# Antibody Fv mutations against a HEAT repeat domain-containing protein

The target is a HEAT repeat domain-containing protein from Gemmatimonadota bacterium.

Target sequence: MSRAFIKEDHDEPTPKYQLPDPESSYYKEAAAWALIQGADQGDSRSAELATSYRWGDPTLASCVLSILKEAETSGEDRVAQLARRFLKATRQSESP

Starting antibody Fv, heavy chain (HC) and light chain (LC), each numbered sequentially from its first residue: VH: QVQLQQSRAELARPGASVKMSCKASGYTFAGNFMQWVKQRPGQALEWIGYIDMDDGEIKNNQKFKDKATLTADKSSSTAYMQLSSLTSDDSAVYYCAREDFLTEYWGQGTTLTVSS VL: DIVLTQSPAILSVTPGDSVSLSCRASQSVSEALHWYQQRSHESPRLLITYENTLASGIPSRFSGNGSGTDFTLNINSVETEDFGMYFCQQRLGNPYTFGGGTKLEIK

The two are predicted to dock like this:
Amino acid sequence: MSRAFIKEDHDEPTPKYQLPDPESSYYKEAAAWALIQGADQGDSRSAELATSYRWGDPTLASCVLSILKEAETSGEDRVAQLARRFLKATRQSESP
Amino acid sequence: QVQLQQSRAELARPGASVKMSCKASGYTFAGNFMQWVKQRPGQALEWIGYIDMDDGEIKNNQKFKDKATLTADKSSSTAYMQLSSLTSDDSAVYYCAREDFLTEYWGQGTTLTVSS
Amino acid sequence: DIVLTQSPAILSVTPGDSVSLSCRASQSVSEALHWYQQRSHESPRLLITYENTLASGIPSRFSGNGSGTDFTLNINSVETEDFGMYFCQQRLGNPYTFGGGTKLEIK
Repeated sequence: MSRAFIKEDHDEPTPKYQLPDPESSYYKEAAAWALIQGADQGDSRSAELATSYRWGDPTLASCVLSILKEAETSGEDRVAQLARRFLKATRQSESP
Repeated sequence: QVQLQQSRAELARPGASVKMSCKASGYTFAGNFMQWVKQRPGQALEWIGYIDMDDGEIKNNQKFKDKATLTADKSSSTAYMQLSSLTSDDSAVYYCAREDFLTEYWGQGTTLTVSS
Repeated sequence: DIVLTQSPAILSVTPGDSVSLSCRASQSVSEALHWYQQRSHESPRLLITYENTLASGIPSRFSGNGSGTDFTLNINSVETEDFGMYFCQQRLGNPYTFGGGTKLEIK
């Protein structure tokens, strides 16, 4: 018996991004990963809508920096590339 | 190993222009910003601006908008800063710095002296 | 411009002491606060990026903490090569701005 012995019907699709409660202390980290995942799949818009963060939001910078550091250590080149693109975008915000 | 070599010290008269260079050698990283920073003796550092070495995009400190012009030659991995309409307030050491989020490399500085 | 106020201006210590340097921003800079060391006659050197991440090659006796407007650089067991100037920088607002510095000197 697979984990699917409780069958999901067609009116509740699996969420594209696995996000905790927005009040969770883990939400920013999960949102940063969801934004990286969406960009990797060519669908940044869906990740922005799901997380309520825009690509390059500076408040995620430390989370994305941690993703970059881990990706470089583990040789995840695509993740590292996307993390650098996010961090670059945090520097392109306009001055007041 | 990345190294930044800046051009030699400059002596200029008020009203002149100078163009400094900052040549990067070693590995090239995508998304790198070349920053420029001013330091007068005994004073804090002032950020002038940056140029993106990949696509040429520039962000300037408005204080330096009409003073400093940032350019880059990607094929030679060289950034340039031209300072115009020099005054004695422009006398300082000017640094270039190449940022890559987890690392940062600084040139040795170029001293500019503006005197009559 | 976002003003960064560093304190104290001068900190006199004996090698082996542990110290904390303060940086206060005039408005929130989120996590975009960085720390630099500048020894006499040298270029600045990045120590800490994004408030608490060690830059590559920086010894673990350096650490950073804080958020928003109040930031601290910690140096556990100061070594003789640590004497010099320390600057904070914010990279959220345009222009990027530096603090006035703290001089760490031998007592």

All structures and outcomes here are computed, not measured, and experiments could show different binding effects.

## Round 1: LC A32L + LC T53H

Against the target, LC A32L + LC T53H is predicted to make for a better binder. Both mutations are carried forward into the parent.

LC A32, in CDR-L1, has no steady contact with the target in the starting design. L32 packs against target P58, T90 and R91. LC T53, in CDR-L2, packs only on target L65, whereas H53 reaches S62, L65, S66 and K69 and forms hydrogen bonds with S62 and K69. The larger side chains probably help by filling space that alanine and threonine leave open, and histidine adds polar groups where the target offers polar partners. The two mutations arrive together, so their shares cannot be separated.

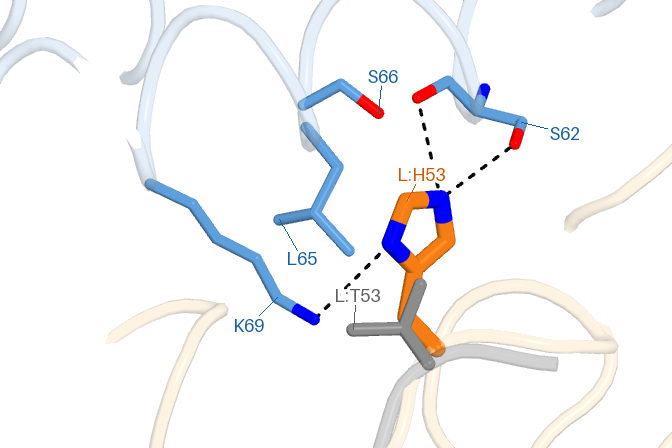
LC T53H with target residues S62, L65, S66 and K69; the old side chain is gray, the new one orange and the target blue. Only one of the repeated predictions is pictured each time, with dashes for its possible hydrogen bonds; only those that persist from model to model count as bonds in the text.

## Round 2: LC S30P

Introducing LC S30P into the binder is predicted to decrease its affinity for the target. The parent stays as it was.

LC S30 sits in CDR-L1. In the parent its side chain hydrogen-bonds to the backbone of target P58 and T59 and also packs on P58. P30 keeps only a packing contact with T59. Proline has no side-chain group that can form those hydrogen bonds, and here it gives up the P58 surface as well; this double loss may explain the decline. Some contacts made by HC D100, HC F101 and LC L32 also disappear.

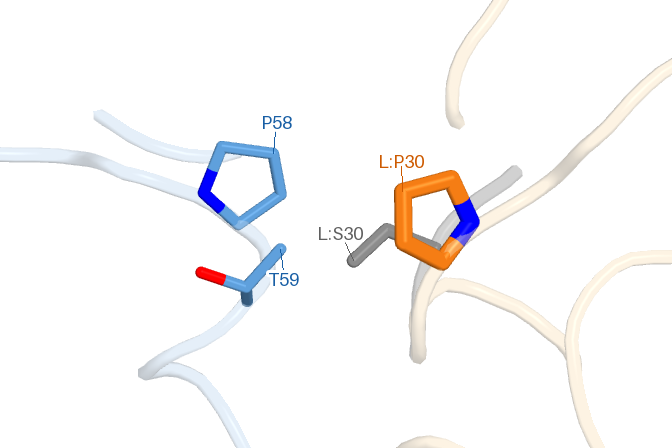
LC S30P beside target residues P58 and T59.

## Round 3: HC E99L

Against the target, the HC E99L variant is predicted to perform worse than the parent, which is kept.

HC E99, in CDR-H3, forms a salt bridge with target R91. L99 has no steady contact with the target at all. Leucine carries no charge, so it cannot pair with the arginine, and nothing at this position takes over the lost contact; that is the likeliest reason for the drop. HC F33 and HC F101 each pick up a packing contact, on target R91 and L68 respectively, but these gains do not appear to compensate.

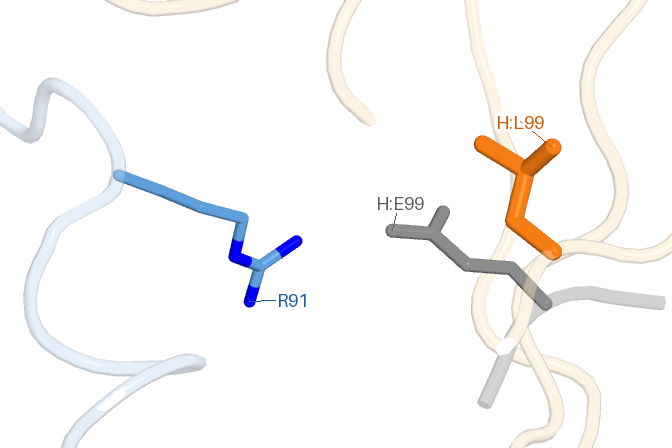
HC E99L beside target residue R91.

## Round 4: LC S30R + LC Y50K

It seems that the LC S30R + LC Y50K variant binds the target far less strongly than the parent, according to the model. Neither mutation is kept.

In the parent, LC S30 contacts target P58 and T59, while LC Y50, in CDR-L2, packs on A61, L65 and L87 and hydrogen-bonds to R91. For the variant, the model cannot settle on a reliable placement against the target, so no replacement contacts can be described. A plausible reason is charge: the mutations add two positive side chains, one of them replacing an aromatic ring that sits among nonpolar residues and close to a target arginine. Which mutation does more of the damage remains unknown.

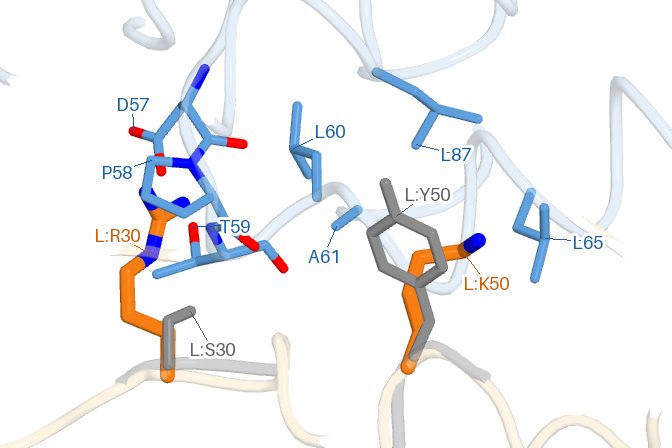
LC S30R and LC Y50K, laid onto the earlier design's pose, near target residues D57, P58, T59, L60, A61, L65 and L87.

## Round 5: HC L102V + LC Y50L

Against the target, HC L102V + LC Y50L is predicted to make for a binder that is about unchanged. The parent stays in place.

HC L102, in CDR-H3, packs on target L65, L68, K69 and E72; the shorter V102 keeps L68 and K69. LC Y50 packs on A61, L65 and L87 and hydrogen-bonds to R91. L50 keeps A61 and L65 and adds S62, but loses L87 and the hydrogen bond. Both replacements remain nonpolar, which may be why the pair is tolerated despite the thinner contacts. A small gain at one position could still be hiding a small loss at the other.

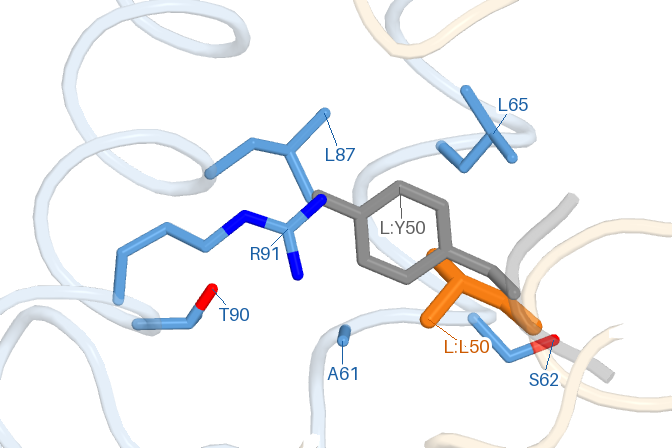
LC Y50L near target residues A61, S62, L65, L87, T90 and R91.

## Round 6: HC F101L + LC L54G

Introducing HC F101L + LC L54G into the binder is predicted to decrease its affinity for the target by a large margin. The parent is retained.

HC F101, in CDR-H3, packs across target R84, L87, K88 and R91. L101 holds on to L87 alone. LC L54, in CDR-L2, only grazes K69, and G54 does the same. The whole binder also shifts in its modelled pose, and the salt bridge from HC D52 to K88 is lost. Leucine is smaller than phenylalanine and lacks its aromatic face, so it probably cannot cover the same group of residues. The contacts point toward position 101, but the mutations were not tested apart.

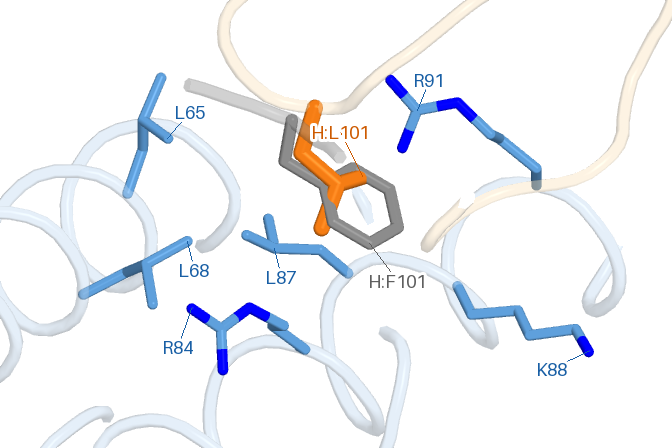
HC F101L near target residues L65, L68, R84, L87, K88 and R91.

## Round 7: LC N52T

Against the target, the LC N52T variant is predicted to perform about on par with the parent, which stays unchanged.

LC N52, in CDR-L2, lies at the edge of the interface and has only marginal contact with target S62. T52 is equally marginal. Both side chains are small and polar, so a neutral result is unsurprising. Elsewhere, HC F101 is modelled with packing on L68 rather than on K88 and R91, and LC E31 gains packing on S62. These shifts come with no clear predicted cost or benefit.

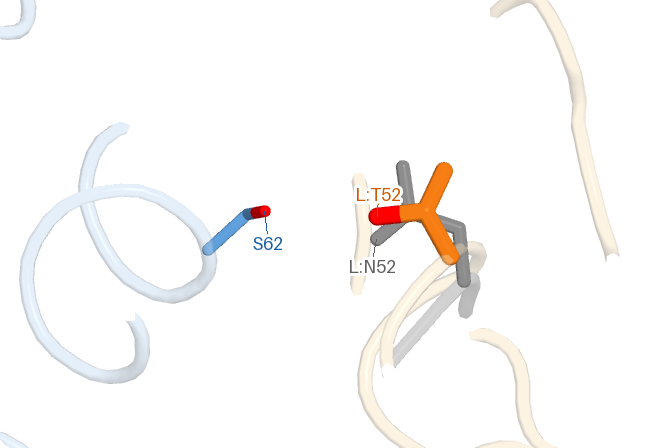
LC N52T beside target residue S62.

## Round 8: HC L102V + LC E31N

It seems that the HC L102V + LC E31N variant binds the target about as strongly as the parent, as far as the model can tell. Neither mutation is adopted.

As in round 5, V102 keeps packing on target L68 and K69 while losing L65 and E72. LC E31, in CDR-L1, forms a salt bridge with K28 and a hydrogen bond to the backbone of S62; N31 only packs on S62. Asparagine is uncharged, so the salt bridge cannot survive. Its loss carries no visible penalty here, perhaps because HC F33 and HC Y50 gain contacts with R91 in the same model.

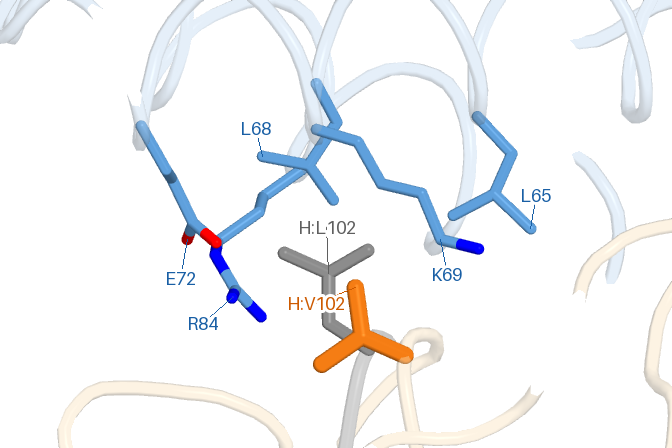
HC L102V near target residues L65, L68, K69, E72 and R84.

## Round 9: LC N52H + LC Y96F

Against the target, LC N52H + LC Y96F is predicted to make for a better binder. Both mutations join the parent.

LC H52 touches target S62 no more than asparagine did. The clearer local change is at LC 96, in CDR-L3: Y96 has only slight contact with target R91, while F96 packs on it. The two side chains differ by a single hydroxyl group, and the less polar ring may settle more readily against the arginine. LC L92 also gains a backbone-to-backbone hydrogen bond with Q92, although LC E31 loses its salt bridge with K28. The contacts favor Y96F as the source of the gain, but without a separate test N52H cannot be ruled out.

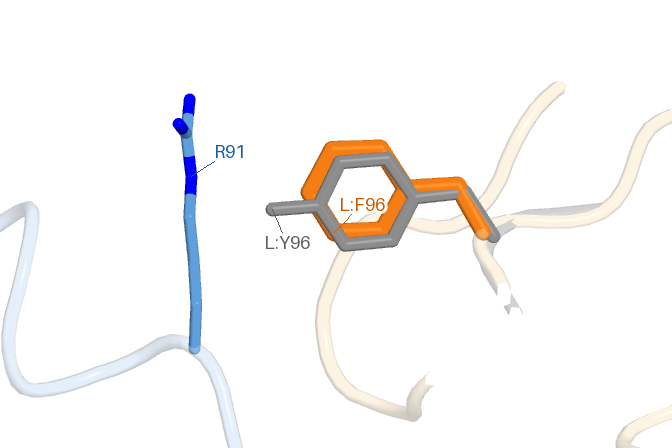
LC Y96F beside target residue R91.

## Round 10: HC A30P

Introducing HC A30P into the binder is predicted to leave its affinity for the target about unchanged. The parent carries on without it.

HC A30, in CDR-H1, sits at the margin of the interface, with slight contact to target R84. P30 has the same slight contact, and no other contact changes. Both side chains are small and nonpolar, and a position with so little to do at the interface probably has little to lose.

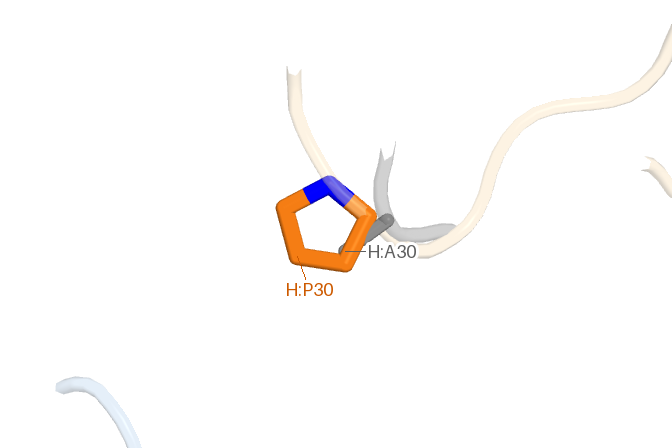
HC A30P, with no target residue close enough to be drawn.

## Round 11: HC E99F + LC N94Y

Against the target, the HC E99F + LC N94Y variant is predicted to perform about on par with the parent, and neither mutation is kept.

HC F99 gives up the salt bridge to target R91 and merely brushes that residue. LC N94, in CDR-L3, packs on target E94; Y94 turns to R91 and Q92 instead, packing on both and forming a backbone-to-backbone hydrogen bond with Q92. HC Y50 also gains contact with R91. One reading is that these new contacts around R91 offset the lost salt bridge, whereas L99 in round 3 had no such partner mutation. The pairing leaves that unproven.

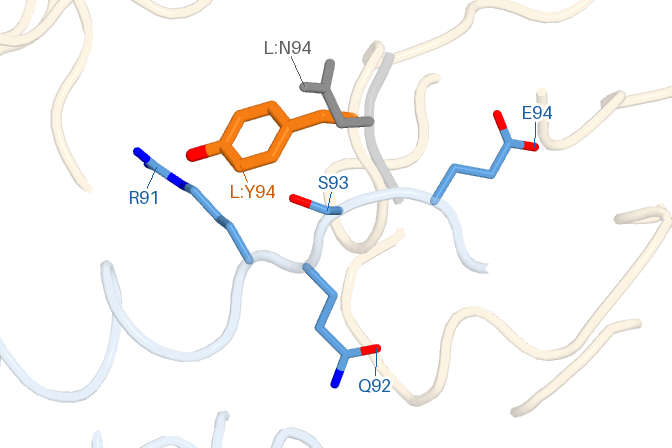
LC N94Y near target residues R91, Q92, S93 and E94.

## Round 12: LC S30L

It seems that the LC S30L variant binds the target more strongly than the parent, by the model's estimate. L30 is carried forward.

LC S30 hydrogen-bonds to the backbone of target P58 and packs on the same residue. L30 loses the hydrogen bond but keeps the packing, with a larger nonpolar side chain. That nonpolar match with proline is the likely advantage, and it fits round 2, where P30 lost the hydrogen bond and the P58 packing together. Nearby, LC L32 gains packing on A61 and LC H53 gains packing on S66, while a few contacts from HC K59, HC F101 and LC E31 are lost.

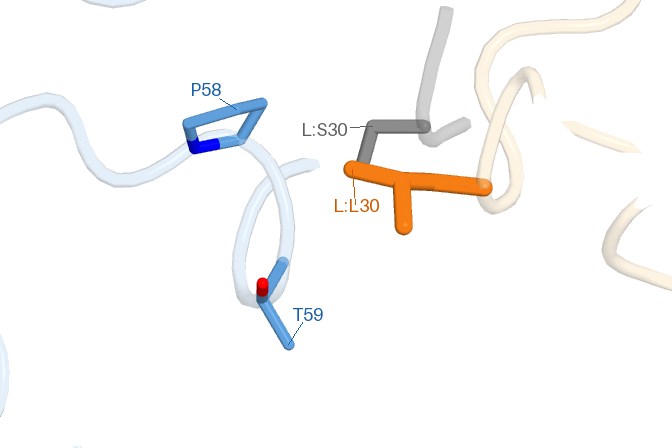
LC S30L beside target residues P58 and T59.

## Round 13: LC E31D

Against the target, LC E31D is predicted to make for an about unchanged binder. The parent keeps its glutamate.

In the current parent, LC E31 packs on target S62 and no longer pairs with K28. D31 packs on S62 too. Aspartate has the same charge on a shorter side chain, so the close match in outcome is easy to accept. The packing of LC F96 on R91 drops out of this model, with no clear predicted cost.

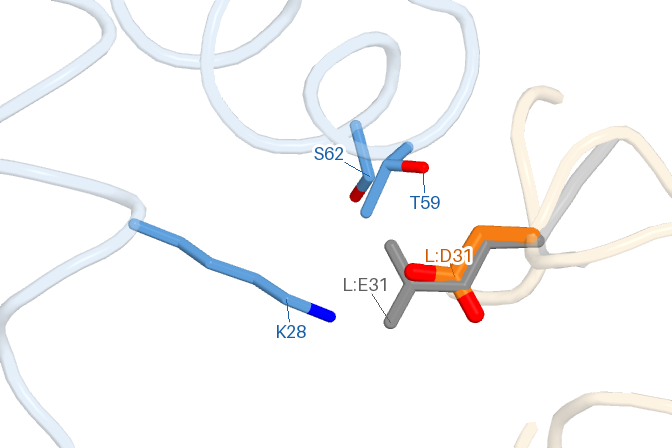
LC E31D near target residues K28, T59 and S62.

## Round 14: HC F29L + HC D100N

Introducing HC F29L + HC D100N into the binder is predicted to leave its affinity for the target about unchanged. Neither is adopted.

HC F29, in CDR-H1, has no steady target contact, and L29 has none either. HC D100, in CDR-H3, forms a salt bridge with target R84, packs on it, and hydrogen-bonds to it through its own backbone. N100 retains only the packing. Asparagine cannot supply the negative charge, yet no penalty appears, and the contacts do not explain why. This salt bridge may simply contribute little.

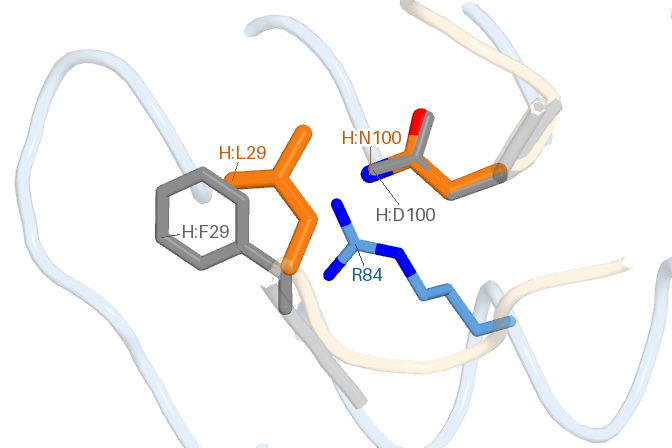
HC F29L and HC D100N, with target residue R84.

## Round 15: HC D100N + HC L102I

Against the target, the HC D100N + HC L102I variant is predicted to perform about on par with the parent, which remains in place.

This time N100 loses all its contacts with target R84 and makes only slight contact with L68. I102 keeps packing on L68 and K69 and loses E72, much as valine did. Isoleucine is similar to leucine in size and polarity, which probably explains why it is tolerated. The neutral result at position 100 matches round 14, although another mutation is present both times.

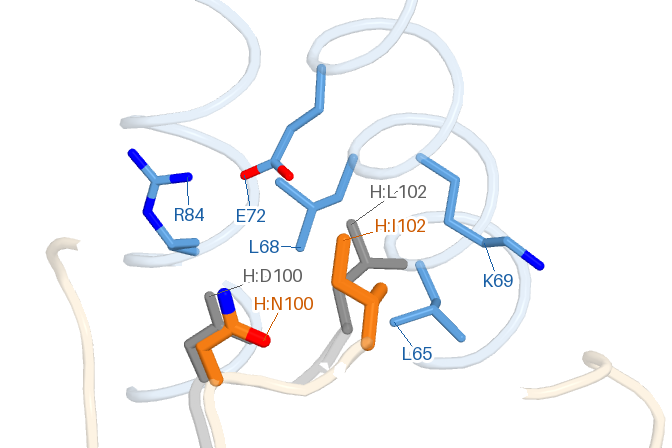
HC D100N and HC L102I near target residues L65, L68, K69, E72 and R84.

## Round 16: LC L92F

It seems that the LC L92F variant binds the target about as strongly as the parent, in the model's view. Leucine stays.

LC L92, in CDR-L3, packs on target P58 and P96. F92 keeps P58 but loses P96. Both side chains are nonpolar and suit a proline surface, so the swap may gain and lose in similar measure. The larger ring brings no added contact, and LC L32 and LC F96 lose packing on A61 and R91.

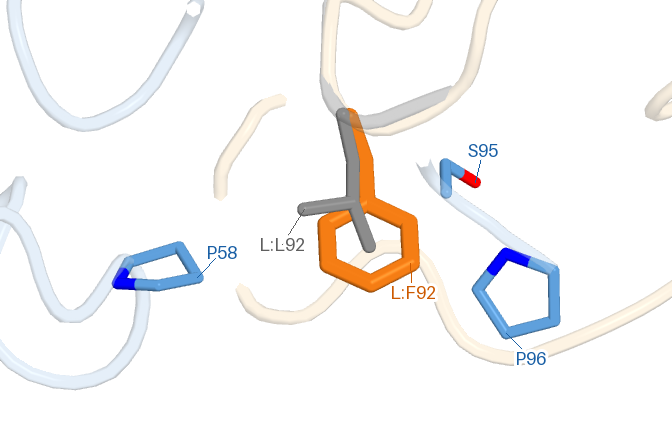
LC L92F near target residues P58, S95 and P96.

## Round 17: HC D100T + HC L102F

Against the target, HC D100T + HC L102F is predicted to make for a worse binder. The parent is unchanged.

T100 has no steady contact with the target, so everything D100 did at R84 is gone. F102 packs on L65, L68 and K69, gaining L65 and losing E72. HC F101 moves as well, giving up K88 and R91 for L68 and R84. Since N100 was tolerated twice with its salt bridge lost, the missing charge alone is a weak explanation. The bulk of F102 may instead disturb the neighboring loop, but the pair does not isolate the cause.

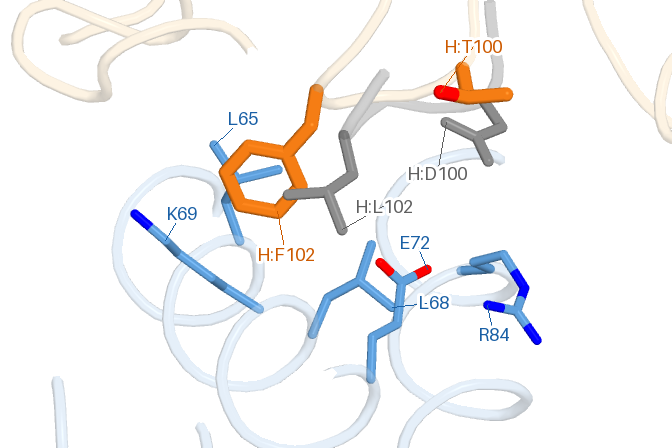
HC D100T and HC L102F near target residues L65, L68, K69, E72 and R84.

## Round 18: HC F33Y + LC F96W

Introducing HC F33Y + LC F96W into the binder is predicted to leave its affinity for the target about unchanged. Neither mutation is carried forward.

HC F33, in CDR-H1, packs on target K88, while Y33 packs on R91. LC W96 packs on R91, just as F96 does. Both positions stay aromatic, which probably preserves their role beside these basic residues. The extra size of tryptophan brings no additional contact with the target.

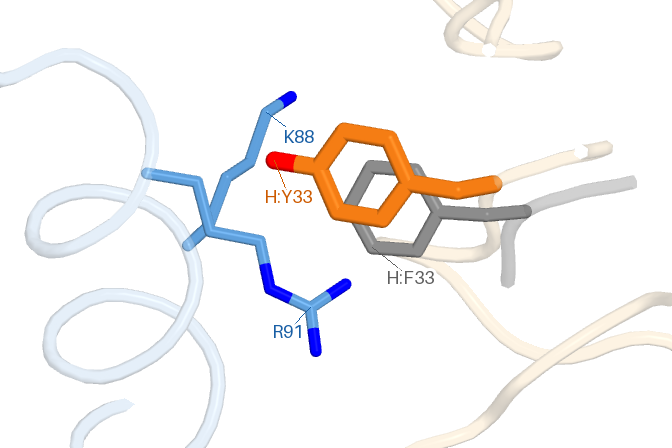
HC F33Y near target residues K88 and R91.

## The final design

The best design overall is the parent established in round 12. It carries LC S30L, A32L, N52H, T53H and Y96F, and its heavy chain is that of the starting design. It is predicted to bind far better than the start, with a confidently modelled interface.

Final design: VH: QVQLQQSRAELARPGASVKMSCKASGYTFAGNFMQWVKQRPGQALEWIGYIDMDDGEIKNNQKFKDKATLTADKSSSTAYMQLSSLTSDDSAVYYCAREDFLTEYWGQGTTLTVSS VL: DIVLTQSPAILSVTPGDSVSLSCRASQSVLELLHWYQQRSHESPRLLITYEHHLASGIPSRFSGNGSGTDFTLNINSVETEDFGMYFCQQRLGNPFTFGGGTKLEIK

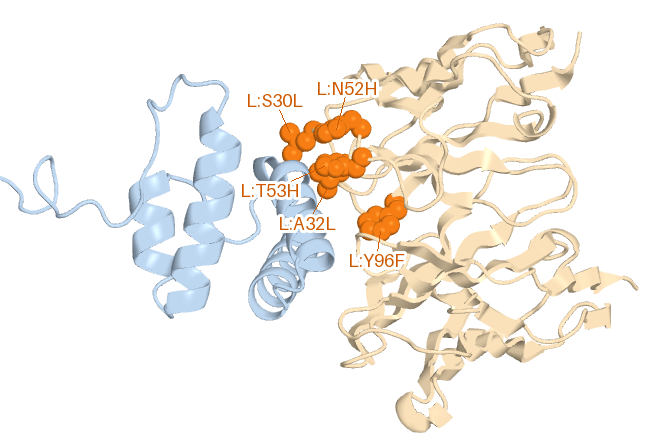
The whole final complex, target pale blue and binder pale orange, with the side chains that differ from the start as orange spheres.

## What this target wants from a binder

The predictions favor a nonpolar light-chain surface against target P58, A61 and L65. At LC 30, leucine is favored over serine, and proline is disfavored. Leucine at LC 32 and histidine at LC 53 came in together, so they are best treated as a pair: one adds nonpolar packing, the other hydrogen bonds around S62. LC 92 accepts leucine or phenylalanine. LC 50 appears to tolerate leucine in place of tyrosine, while lysine there, combined with arginine at LC 30, coincides with a very poor prediction.

The basic stretch formed by target R84, K88 and R91 favors aromatic and acidic partners. HC F101 spans much of it and is best left alone, though the evidence against leucine comes from a paired test. Phenylalanine at LC 96 packs on R91 and tryptophan looks equivalent, with the benefit over tyrosine still tied to N52H. HC E99 is worth keeping: leucine alone is predicted to hurt, and phenylalanine was neutral only beside LC N94Y. HC D52 and D55 both pair with K88, but neither was mutated, so their value is inferred from contacts alone.

HC 102 favors a mid-sized nonpolar side chain: leucine, isoleucine and valine look interchangeable, while phenylalanine appeared only in a weaker pair. HC D100 tolerates asparagine despite losing its salt bridge, a reminder that a visible contact is not always a valuable one. Positions with little contact, such as HC 29 and HC 30, offer little to gain. The main things to avoid are added positive charge near LC 30 and LC 50, and changes that strip packing from the P58 surface or the basic stretch without replacing it.